# Reading a nanobody interface around a loop glutamate

Let's begin with a glutamate. It sits in a loop just past the end of a helix, and the starting nanobody gathers much of its CDR2 around it. The glutamate belongs to our target, a bacterial DUF721 domain-containing protein. Every structure and every effect on binding here is a computer prediction, and none is a measurement.

Here is the target: MKTLSNLLARYAHIQAPNATLKKAFIKAVEDVIEITLTTQDLDISKKTVRIKAPSVVKNEIRINQQEILKNVSEELKDSNILTAVF

And here is the starting nanobody: QVQLVESGGGLVQPGGSLRLSCAASGFTFSDYSMNWYRQVPGQGLEWVTSISYSGRAFYADSVKGRFTVSRDNPKSTVSLQMNSLKPEDTGVYYCMALNRETPHDLHWGQGTQVTVSS

The predicted pose of the binder on its target:
Amino acid sequence: MKTLSNLLARYAHIQAPNATLKKAFIKAVEDVIEITLTTQDLDISKKTVRIKAPSVVKNEIRINQQEILKNVSEELKDSNILTAVF
Amino acid sequence: QVQLVESGGGLVQPGGSLRLSCAASGFTFSDYSMNWYRQVPGQGLEWVTSISYSGRAFYADSVKGRFTVSRDNPKSTVSLQMNSLKPEDTGVYYCMALNRETPHDLHWGQGTQVTVSS
Repeated sequence: MKTLSNLLARYAHIQAPNATLKKAFIKAVEDVIEITLTTQDLDISKKTVRIKAPSVVKNEIRINQQEILKNVSEELKDSNILTAVF
Repeated sequence: QVQLVESGGGLVQPGGSLRLSCAASGFTFSDYSMNWYRQVPGQGLEWVTSISYSGRAFYADSVKGRFTVSRDNPKSTVSLQMNSLKPEDTGVYYCMALNRETPHDLHWGQGTQVTVSS
């Protein structure tokens, strides 16, 4: 027997990969440079994250990009999950 | 209304020291990361140092060991102690406040000139 809750859970599962990746990236940025982004600040496509923030915020992320991406890879146990940040 | 006012710039010989200060008003200072940027002649803005809302300091490689950033939350000020100054440190130094929870909410000061020359 299917309920509305079960259908919504399946729908959420289909969309989970980008949400999980966004959460890991947000946490990594907060841990490394202590800036809190939201999911609306990020757009992820083809292993690329694009940041919708002022250029100085993007520059601080870029300066610390290696450590941020390392933390994302460790959290998700996937060393090739993201390859570029803009 | 938000205001950031830098001071302490000037002319100094190579190897000398300067201490910059940035006085902030019009916002809850303790919620903000405070940042120093510089405009070097012929180059864009360059990040120099940041100090987070919790007091954790970050430095560009070019200034590590020579510059020290600090903040005084009760006085709403951030300071930059610059030692062992080099001619390449010449530029206009800007204080910038960045709200850690809303990183689209940022404010810039007017800048203070630092000139390192014989």

We number each chain sequentially, without an antibody numbering scheme. Our glutamate is the target's Glu34. Beside it lies a largely hydrophobic surface, including Ile35, Pro54, Val56 and Val57, which the binder covers with CDR3 and framework residues. Each trial mutates the best design so far, the current lead, and is compared with it.

## 1. p.Ser33Asn

We start in CDR1, where the binder's Ser33 only grazes the target's Glu34. The mutation brings a large predicted gain and gives us a new lead.

Asn33 hydrogen-bonds to the backbone of Glu34. Its amide reaches a little farther than a serine hydroxyl, which plausibly lets it satisfy a polar group on the loop's main chain.

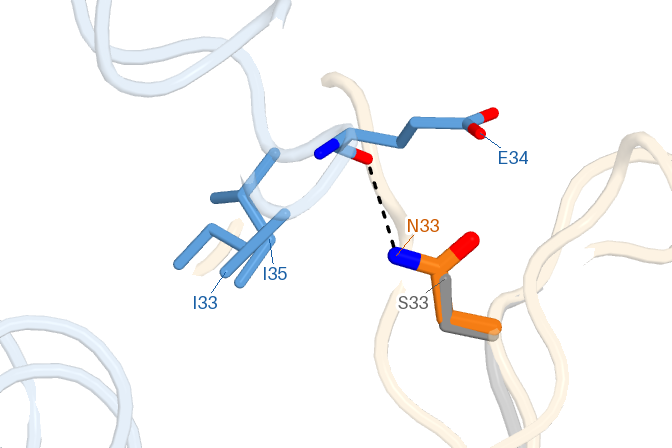
Binder p.Ser33Asn beside target Ile33, Glu34 and Ile35, with the old side chain gray, the new one orange and the target blue. Here and below, any dashes link polar atoms that lie close in one sampled model; the text goes by what most predictions agree on, which may be fewer bonds.

## 2. p.Asn33Ile + p.Ser54Met + p.Met96Leu

The binder's Asn33 bonds to the target's Glu34 backbone, Ser54 in CDR2 also bonds to Glu34, and Met96 in CDR3 rests against target Val56. With all three replaced, the design is far less likely to bind, by the model.

No reliable placement emerges, so we have no new contacts to inspect. Removing polar partners from Glu34 is a reasonable suspect, but we cannot divide the blame.

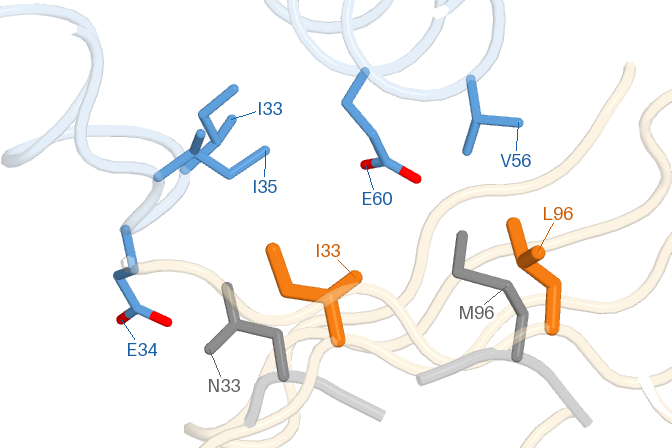
Binder p.Asn33Ile + p.Met96Leu with target Ile33, Glu34, Ile35, Val56 and Glu60.

## 3. p.Phe58Lys

In the current lead, Phe58 of CDR2 lies against the target's Ile33. Lysine here yields a predicted gain, and we carry it forward alongside Asn33.

Lys58 hydrogen-bonds to the backbone of target Val32. Elsewhere, binder Tyr37 loses its bond to target Glu60, and binder Pro103 loses touch with target Val57. A flexible, positive side chain may suit this acidic neighborhood better than an aromatic ring does.

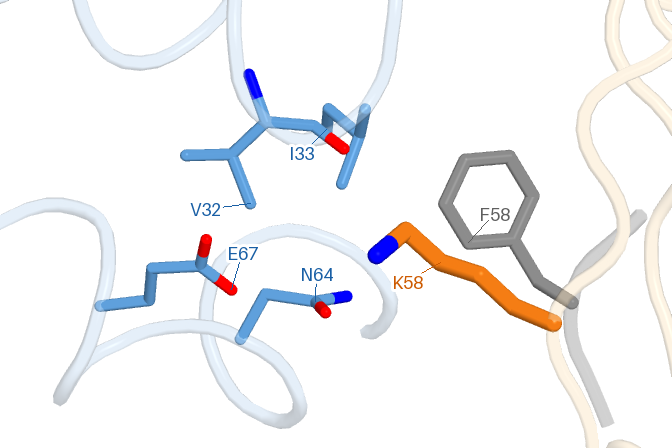
Binder p.Phe58Lys with target Val32, Ile33, Asn64 and Glu67.

## 4. p.Asn33Ile

Now we change the binder's Asn33 alone, the residue bonded to the target's Glu34 backbone. The predicted loss is large.

The isoleucine leans on target Ile35 but cannot make a side-chain hydrogen bond, which probably matters. New bonds appear from binder Ser50 to target Glu60 and from binder Lys58 to target Asn64, and Pro103 regains its contact with Val57. These do not compensate.

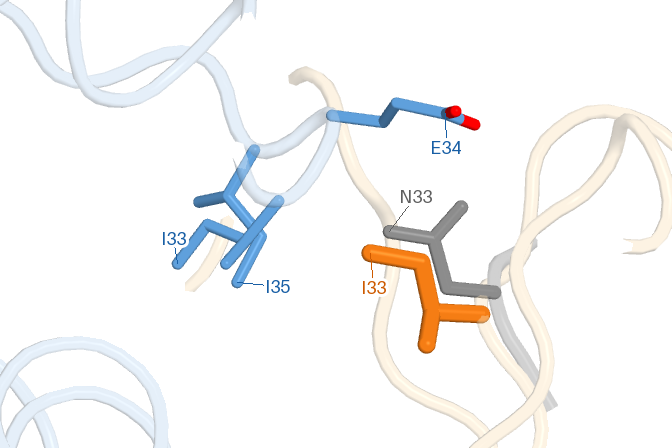
Binder p.Asn33Ile with target Ile33, Glu34 and Ile35.

## 5. p.Ser54Leu

The binder's Ser54 offers its hydroxyl to the target's Glu34. Swap in leucine and the design is less likely to bind, by the model.

Leu54 still touches Glu34, but without a hydrogen bond, while binder Arg100 gains one to target Thr36. A bulky, greasy group is probably a poor neighbor for a carboxylate that needs water or polar partners.

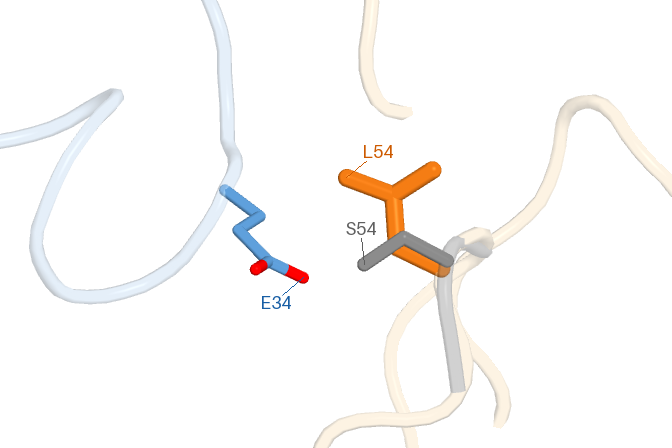
Binder p.Ser54Leu beside target Glu34.

## 6. p.Asn33His

We return to the binder's Asn33 and its bond to the target's Glu34 backbone, this time with histidine. The result is a large predicted loss.

Yet His33 keeps that bond and adds contact with Glu34 and Ile35, while binder Lys58 bonds to target Asn64. The contacts don't explain the drop. Perhaps the ring is too bulky here; in any case, the hydrogen bond alone is not sufficient.

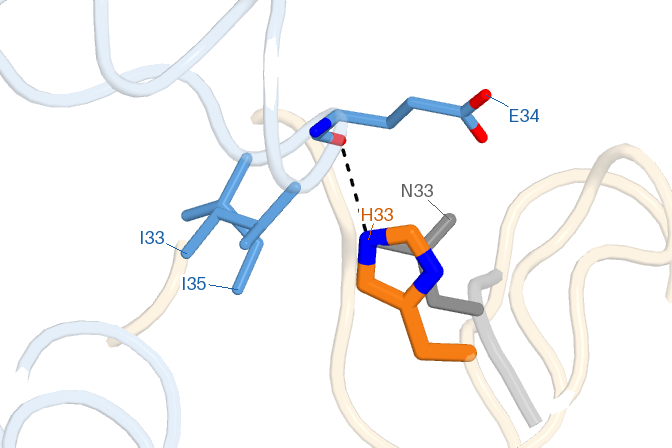
Binder p.Asn33His with target Ile33, Glu34 and Ile35.

## 7. p.Ser50Gly + p.Tyr53Asp + p.Arg100Lys

In CDR2, Ser50 brushes the target's Glu60 and Tyr53 lies against its Glu34. In CDR3, Arg100 makes a backbone-to-backbone hydrogen bond with target Thr36. Together, these mutations leave the design much less likely to bind, by the model.

Gly50 has no consistent partner, and Lys100 keeps the backbone bond while also touching Glu34. Asp53 puts a negative charge close to that glutamate. Repulsion is the natural guess, although this trial does not isolate it.

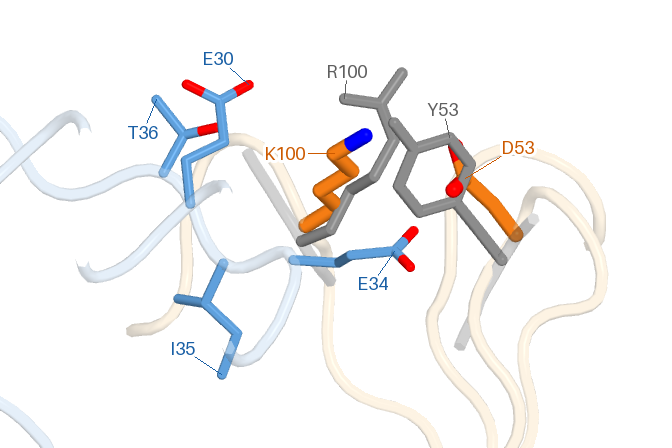
Binder p.Tyr53Asp + p.Arg100Lys with target Glu30, Glu34, Ile35 and Thr36.

## 8. p.Arg56Asn

Arg56 in CDR2 hydrogen-bonds to the backbones of target Asp31 and Val32, and it lies along Glu34, forming a salt bridge. With asparagine in its place, predicted binding is essentially unchanged, and we keep the current lead.

Asn56 simply hydrogen-bonds to Glu34. The arginine's contacts may be worth less than they appear, since a long, charged side chain pays for them by giving up water and freedom of movement.

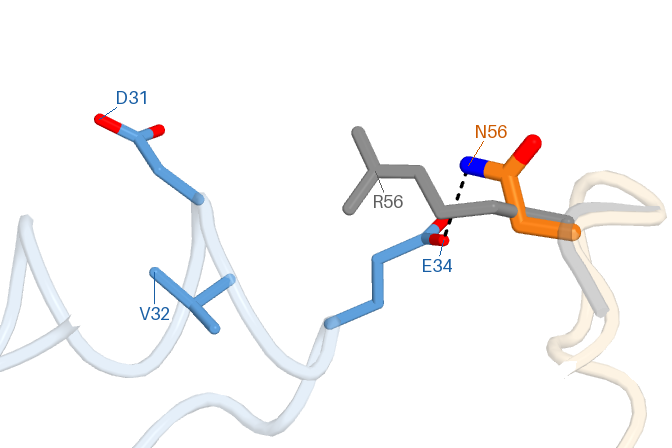
Binder p.Arg56Asn with target Asp31, Val32 and Glu34.

## 9. p.Asn33Leu

Leucine is close in size to the binder's Asn33, the partner of the target's Glu34 backbone. This exchange produces a large predicted loss.

Leu33 contacts target Glu60 instead. The Ser50 bond to Glu60 and the Lys58 bond to Asn64 reappear, while binder Arg56 no longer lies snugly along Glu34. Taking serine, isoleucine, histidine and leucine together, we can infer that this position needs both the polarity and the compact shape of asparagine.

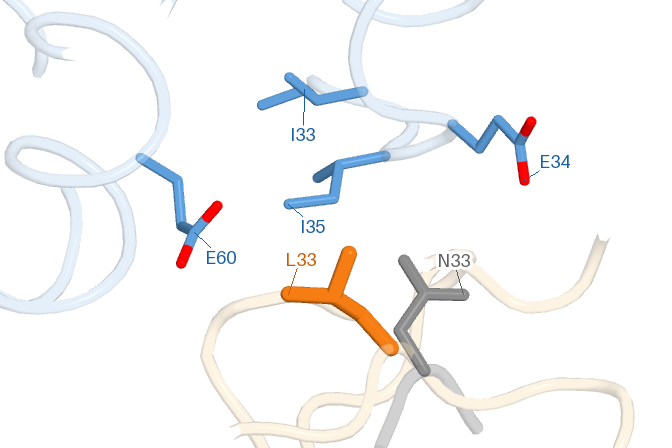
Binder p.Asn33Leu with target Ile33, Glu34, Ile35 and Glu60.

## 10. p.Met96Ser + p.Arg100His + p.Leu106Trp

All three positions are in CDR3: Met96 covers target Val56, Arg100 pairs backbones with target Thr36, and Leu106 sits against target Pro54. By the model, this variant is far less likely to bind.

Its position on the target is too uncertain to read contacts from. Serine may leave a gap in the hydrophobic patch and tryptophan may crowd it, but neither is tested alone.

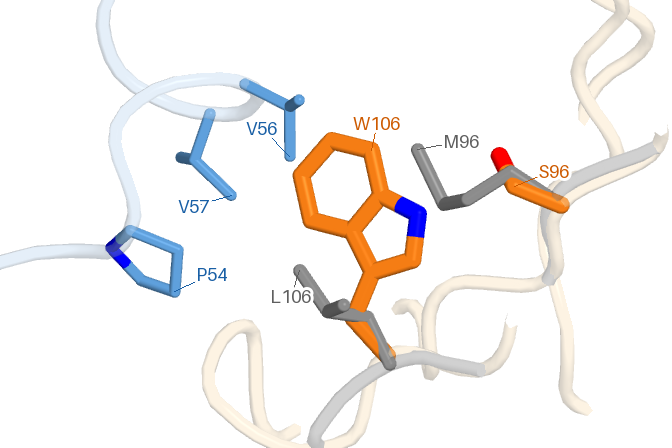
Binder p.Met96Ser + p.Leu106Trp, superimposed on the earlier design's pose, with target Pro54, Val56 and Val57.

## 11. p.Ser52Arg

Back in CDR2, Ser52 nestles against the target's Glu34 and hydrogen-bonds to it. Arginine gives a predicted loss.

Arg52 touches target Ile33 and Glu34, bonds to the Ile33 backbone and forms a salt bridge with Glu60. Binder Lys58 also bonds to target Asn64. The small hydroxyl's direct bond to Glu34 may be worth more than all this, though the contacts alone don't settle it.

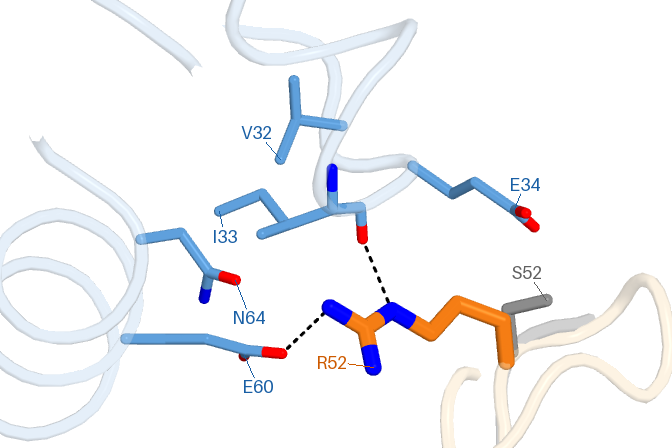
Binder p.Ser52Arg with target Val32, Ile33, Glu34, Glu60 and Asn64.

## 12. p.Leu98Arg

Leu98 in CDR3 fits against the target's Ile35 and Val57. Putting arginine there causes a large predicted loss.

The model finds no convincing way to seat this variant. Because the mutation stands alone, we can attribute the loss to it, most likely through the cost of burying a long, charged side chain among hydrophobic ones.

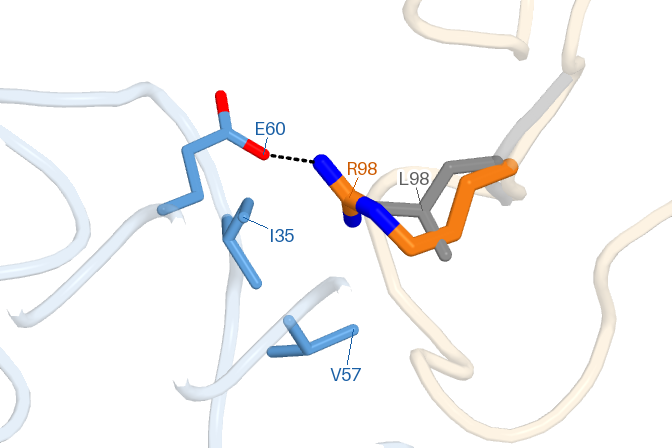
Binder p.Leu98Arg with target Ile35, Val57 and Glu60.

## 13. p.Pro103Gln

Farther along CDR3, Pro103 touches the target's Ile35. The glutamine version is less likely to bind, by the model.

Gln103 reaches target Leu37 and Ala53 and hydrogen-bonds to Asp41, while binder His104 loses its own bond to Asp41. One polar partner has replaced another, and an amide may be a poor match for the hydrophobic residues around it.

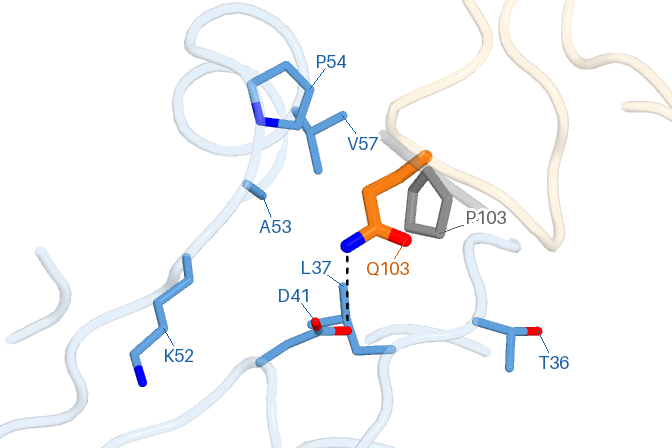
Binder p.Pro103Gln with target Thr36, Leu37, Asp41, Lys52, Ala53, Pro54 and Val57.

## 14. p.Ser52Arg + p.Met96Ile + p.Pro103Trp

Here we replace the binder's Ser52, bonded to target Glu34, along with Met96 on target Val56 and Pro103 on target Ile35. We see a large predicted loss.

No trustworthy arrangement of the complex results. Arg52 is unfavorable by itself, and a branched isoleucine or bulky tryptophan could add strain, but their shares are unknown.

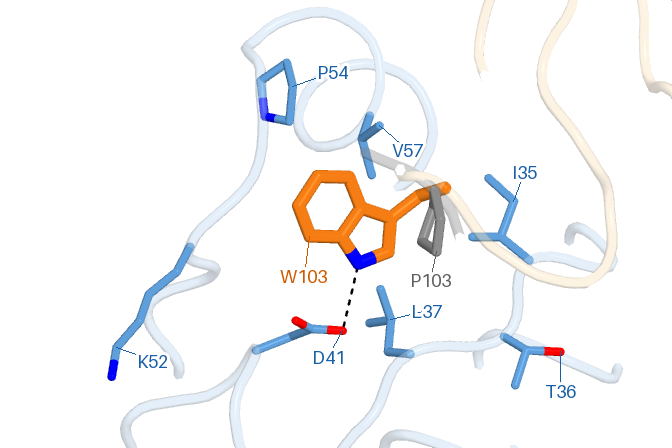
Binder p.Pro103Trp with target Ile35, Thr36, Leu37, Asp41, Lys52, Pro54 and Val57.

## 15. p.Arg56His

Recall the binder's Arg56, with its salt bridge to target Glu34 and bonds to the Asp31 and Val32 backbones. With histidine, the design is about as likely to bind, by the model, so the current lead stays.

His56 only skims Glu34, and binder Arg100 picks up a bond to target Thr36. As with asparagine, the arginine's network seems dispensable.

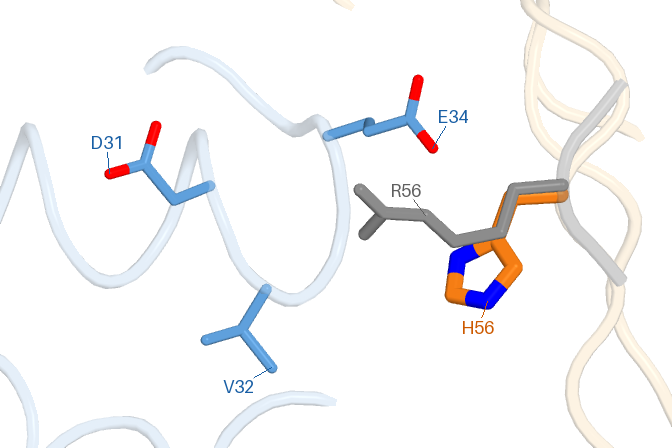
Binder p.Arg56His with target Asp31, Val32 and Glu34.

## 16. p.Ser52Lys + p.Ser54Gly + p.Leu106Phe

The binder's Ser52 and Ser54 both bond to target Glu34, and its Leu106 rests on target Pro54. The combination makes no appreciable predicted difference and is not carried forward.

The binder's new Lys52 behaves much like the arginine, touching target Ile33 and Glu34, bonding to the Ile33 backbone and bridging to Glu60. Gly54 hardly meets Glu34. Phe106 spans target Pro54 and Val56, while binder Tyr37 loses contact with Val56 and binder His104 with Ala53. Lys58 again bonds to Asn64. Gains and losses may cancel, but evidently the serines' bonds can be spared in some contexts.

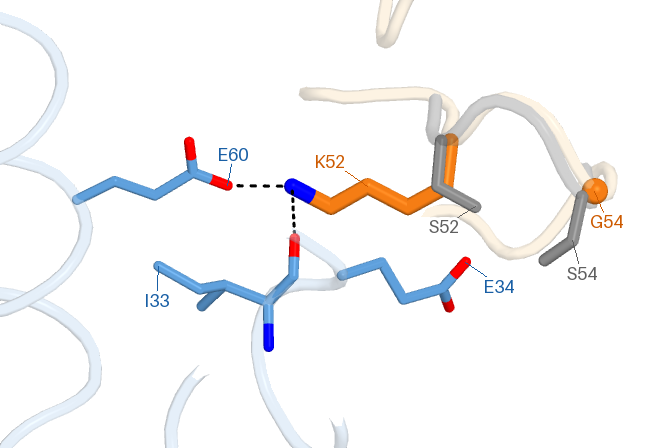
Binder p.Ser52Lys + p.Ser54Gly with target Ile33, Glu34 and Glu60.

## 17. p.Ser52Thr + p.Glu101Asn + p.Pro103Ile

The binder's Ser52 bonds to target Glu34, Glu101 in CDR3 just brushes target Thr36, and Pro103 touches target Ile35. This design is more likely to bind, by the model, and becomes the current lead.

Thr52 preserves the serine's contacts, Asn101 hydrogen-bonds to Thr36, and Ile103 settles against target Leu37, Ala53 and Pro54. Binder His104 loses its bond to target Asp41, as it does with Gln103, so that loss need not be decisive. Better hydrophobic fit and the removal of a negative charge could both help, but the credit belongs to the set.

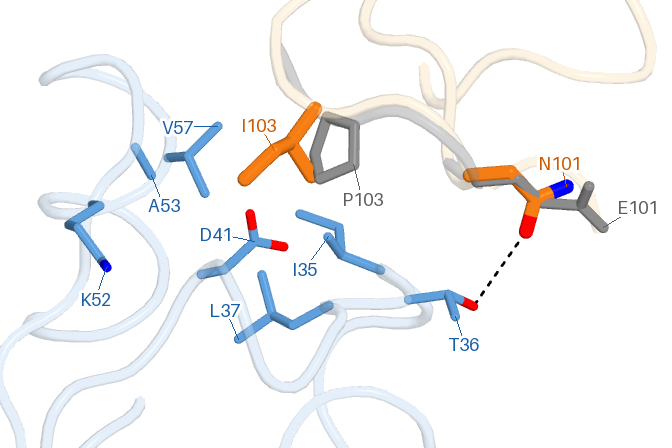
Binder p.Glu101Asn + p.Pro103Ile with target Ile35, Thr36, Leu37, Asp41, Lys52, Ala53 and Val57.

## What this target wants

The best design overall carries p.Ser33Asn + p.Ser52Thr + p.Phe58Lys + p.Glu101Asn + p.Pro103Ile. It shows a large predicted gain over the start, and its interface is modelled with confidence.

Its sequence is: QVQLVESGGGLVQPGGSLRLSCAASGFTFSDYNMNWYRQVPGQGLEWVTSITYSGRAKYADSVKGRFTVSRDNPKSTVSLQMNSLKPEDTGVYYCMALNRNTIHDLHWGQGTQVTVSS

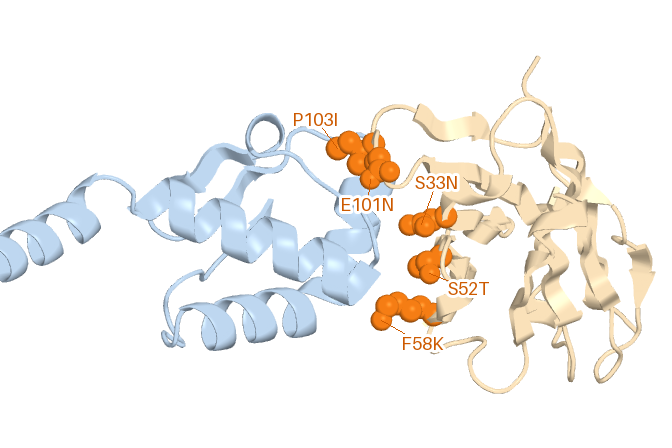
The final complex, with the target pale blue, the binder pale orange and the side chains that differ from the start as orange spheres.

Around the target's Glu34, the predictions favor compact polar partners on the binder: above all asparagine at 33, with small hydroxyls at 52 and 54 and Tyr53 alongside. Binder position 56 accepts arginine, asparagine or histidine. At 58, lysine is preferred to phenylalanine, although its partner shifts and it ends up resting against target Asn64.

Across the hydrophobic surface, the favored design sets Leu98 against target Ile35 and Val57, and Ile103 against target Leu37, Ala53 and Pro54. Binder His104 and Leu106 also cover Pro54. Met96 and the framework's Tyr37 and Trp108 cover target Val56, while Trp47 meets target Ile63. Between the two regions, the binder's Arg100 backbone and Asn101 hold target Thr36.

Finally, the predictions argue against hydrophobic or bulky residues at binder position 33, leucine at 54, arginine at 98, glutamine at 103 and a lone switch to arginine at 52. More tentatively, they discourage a negative charge beside the target's Glu34.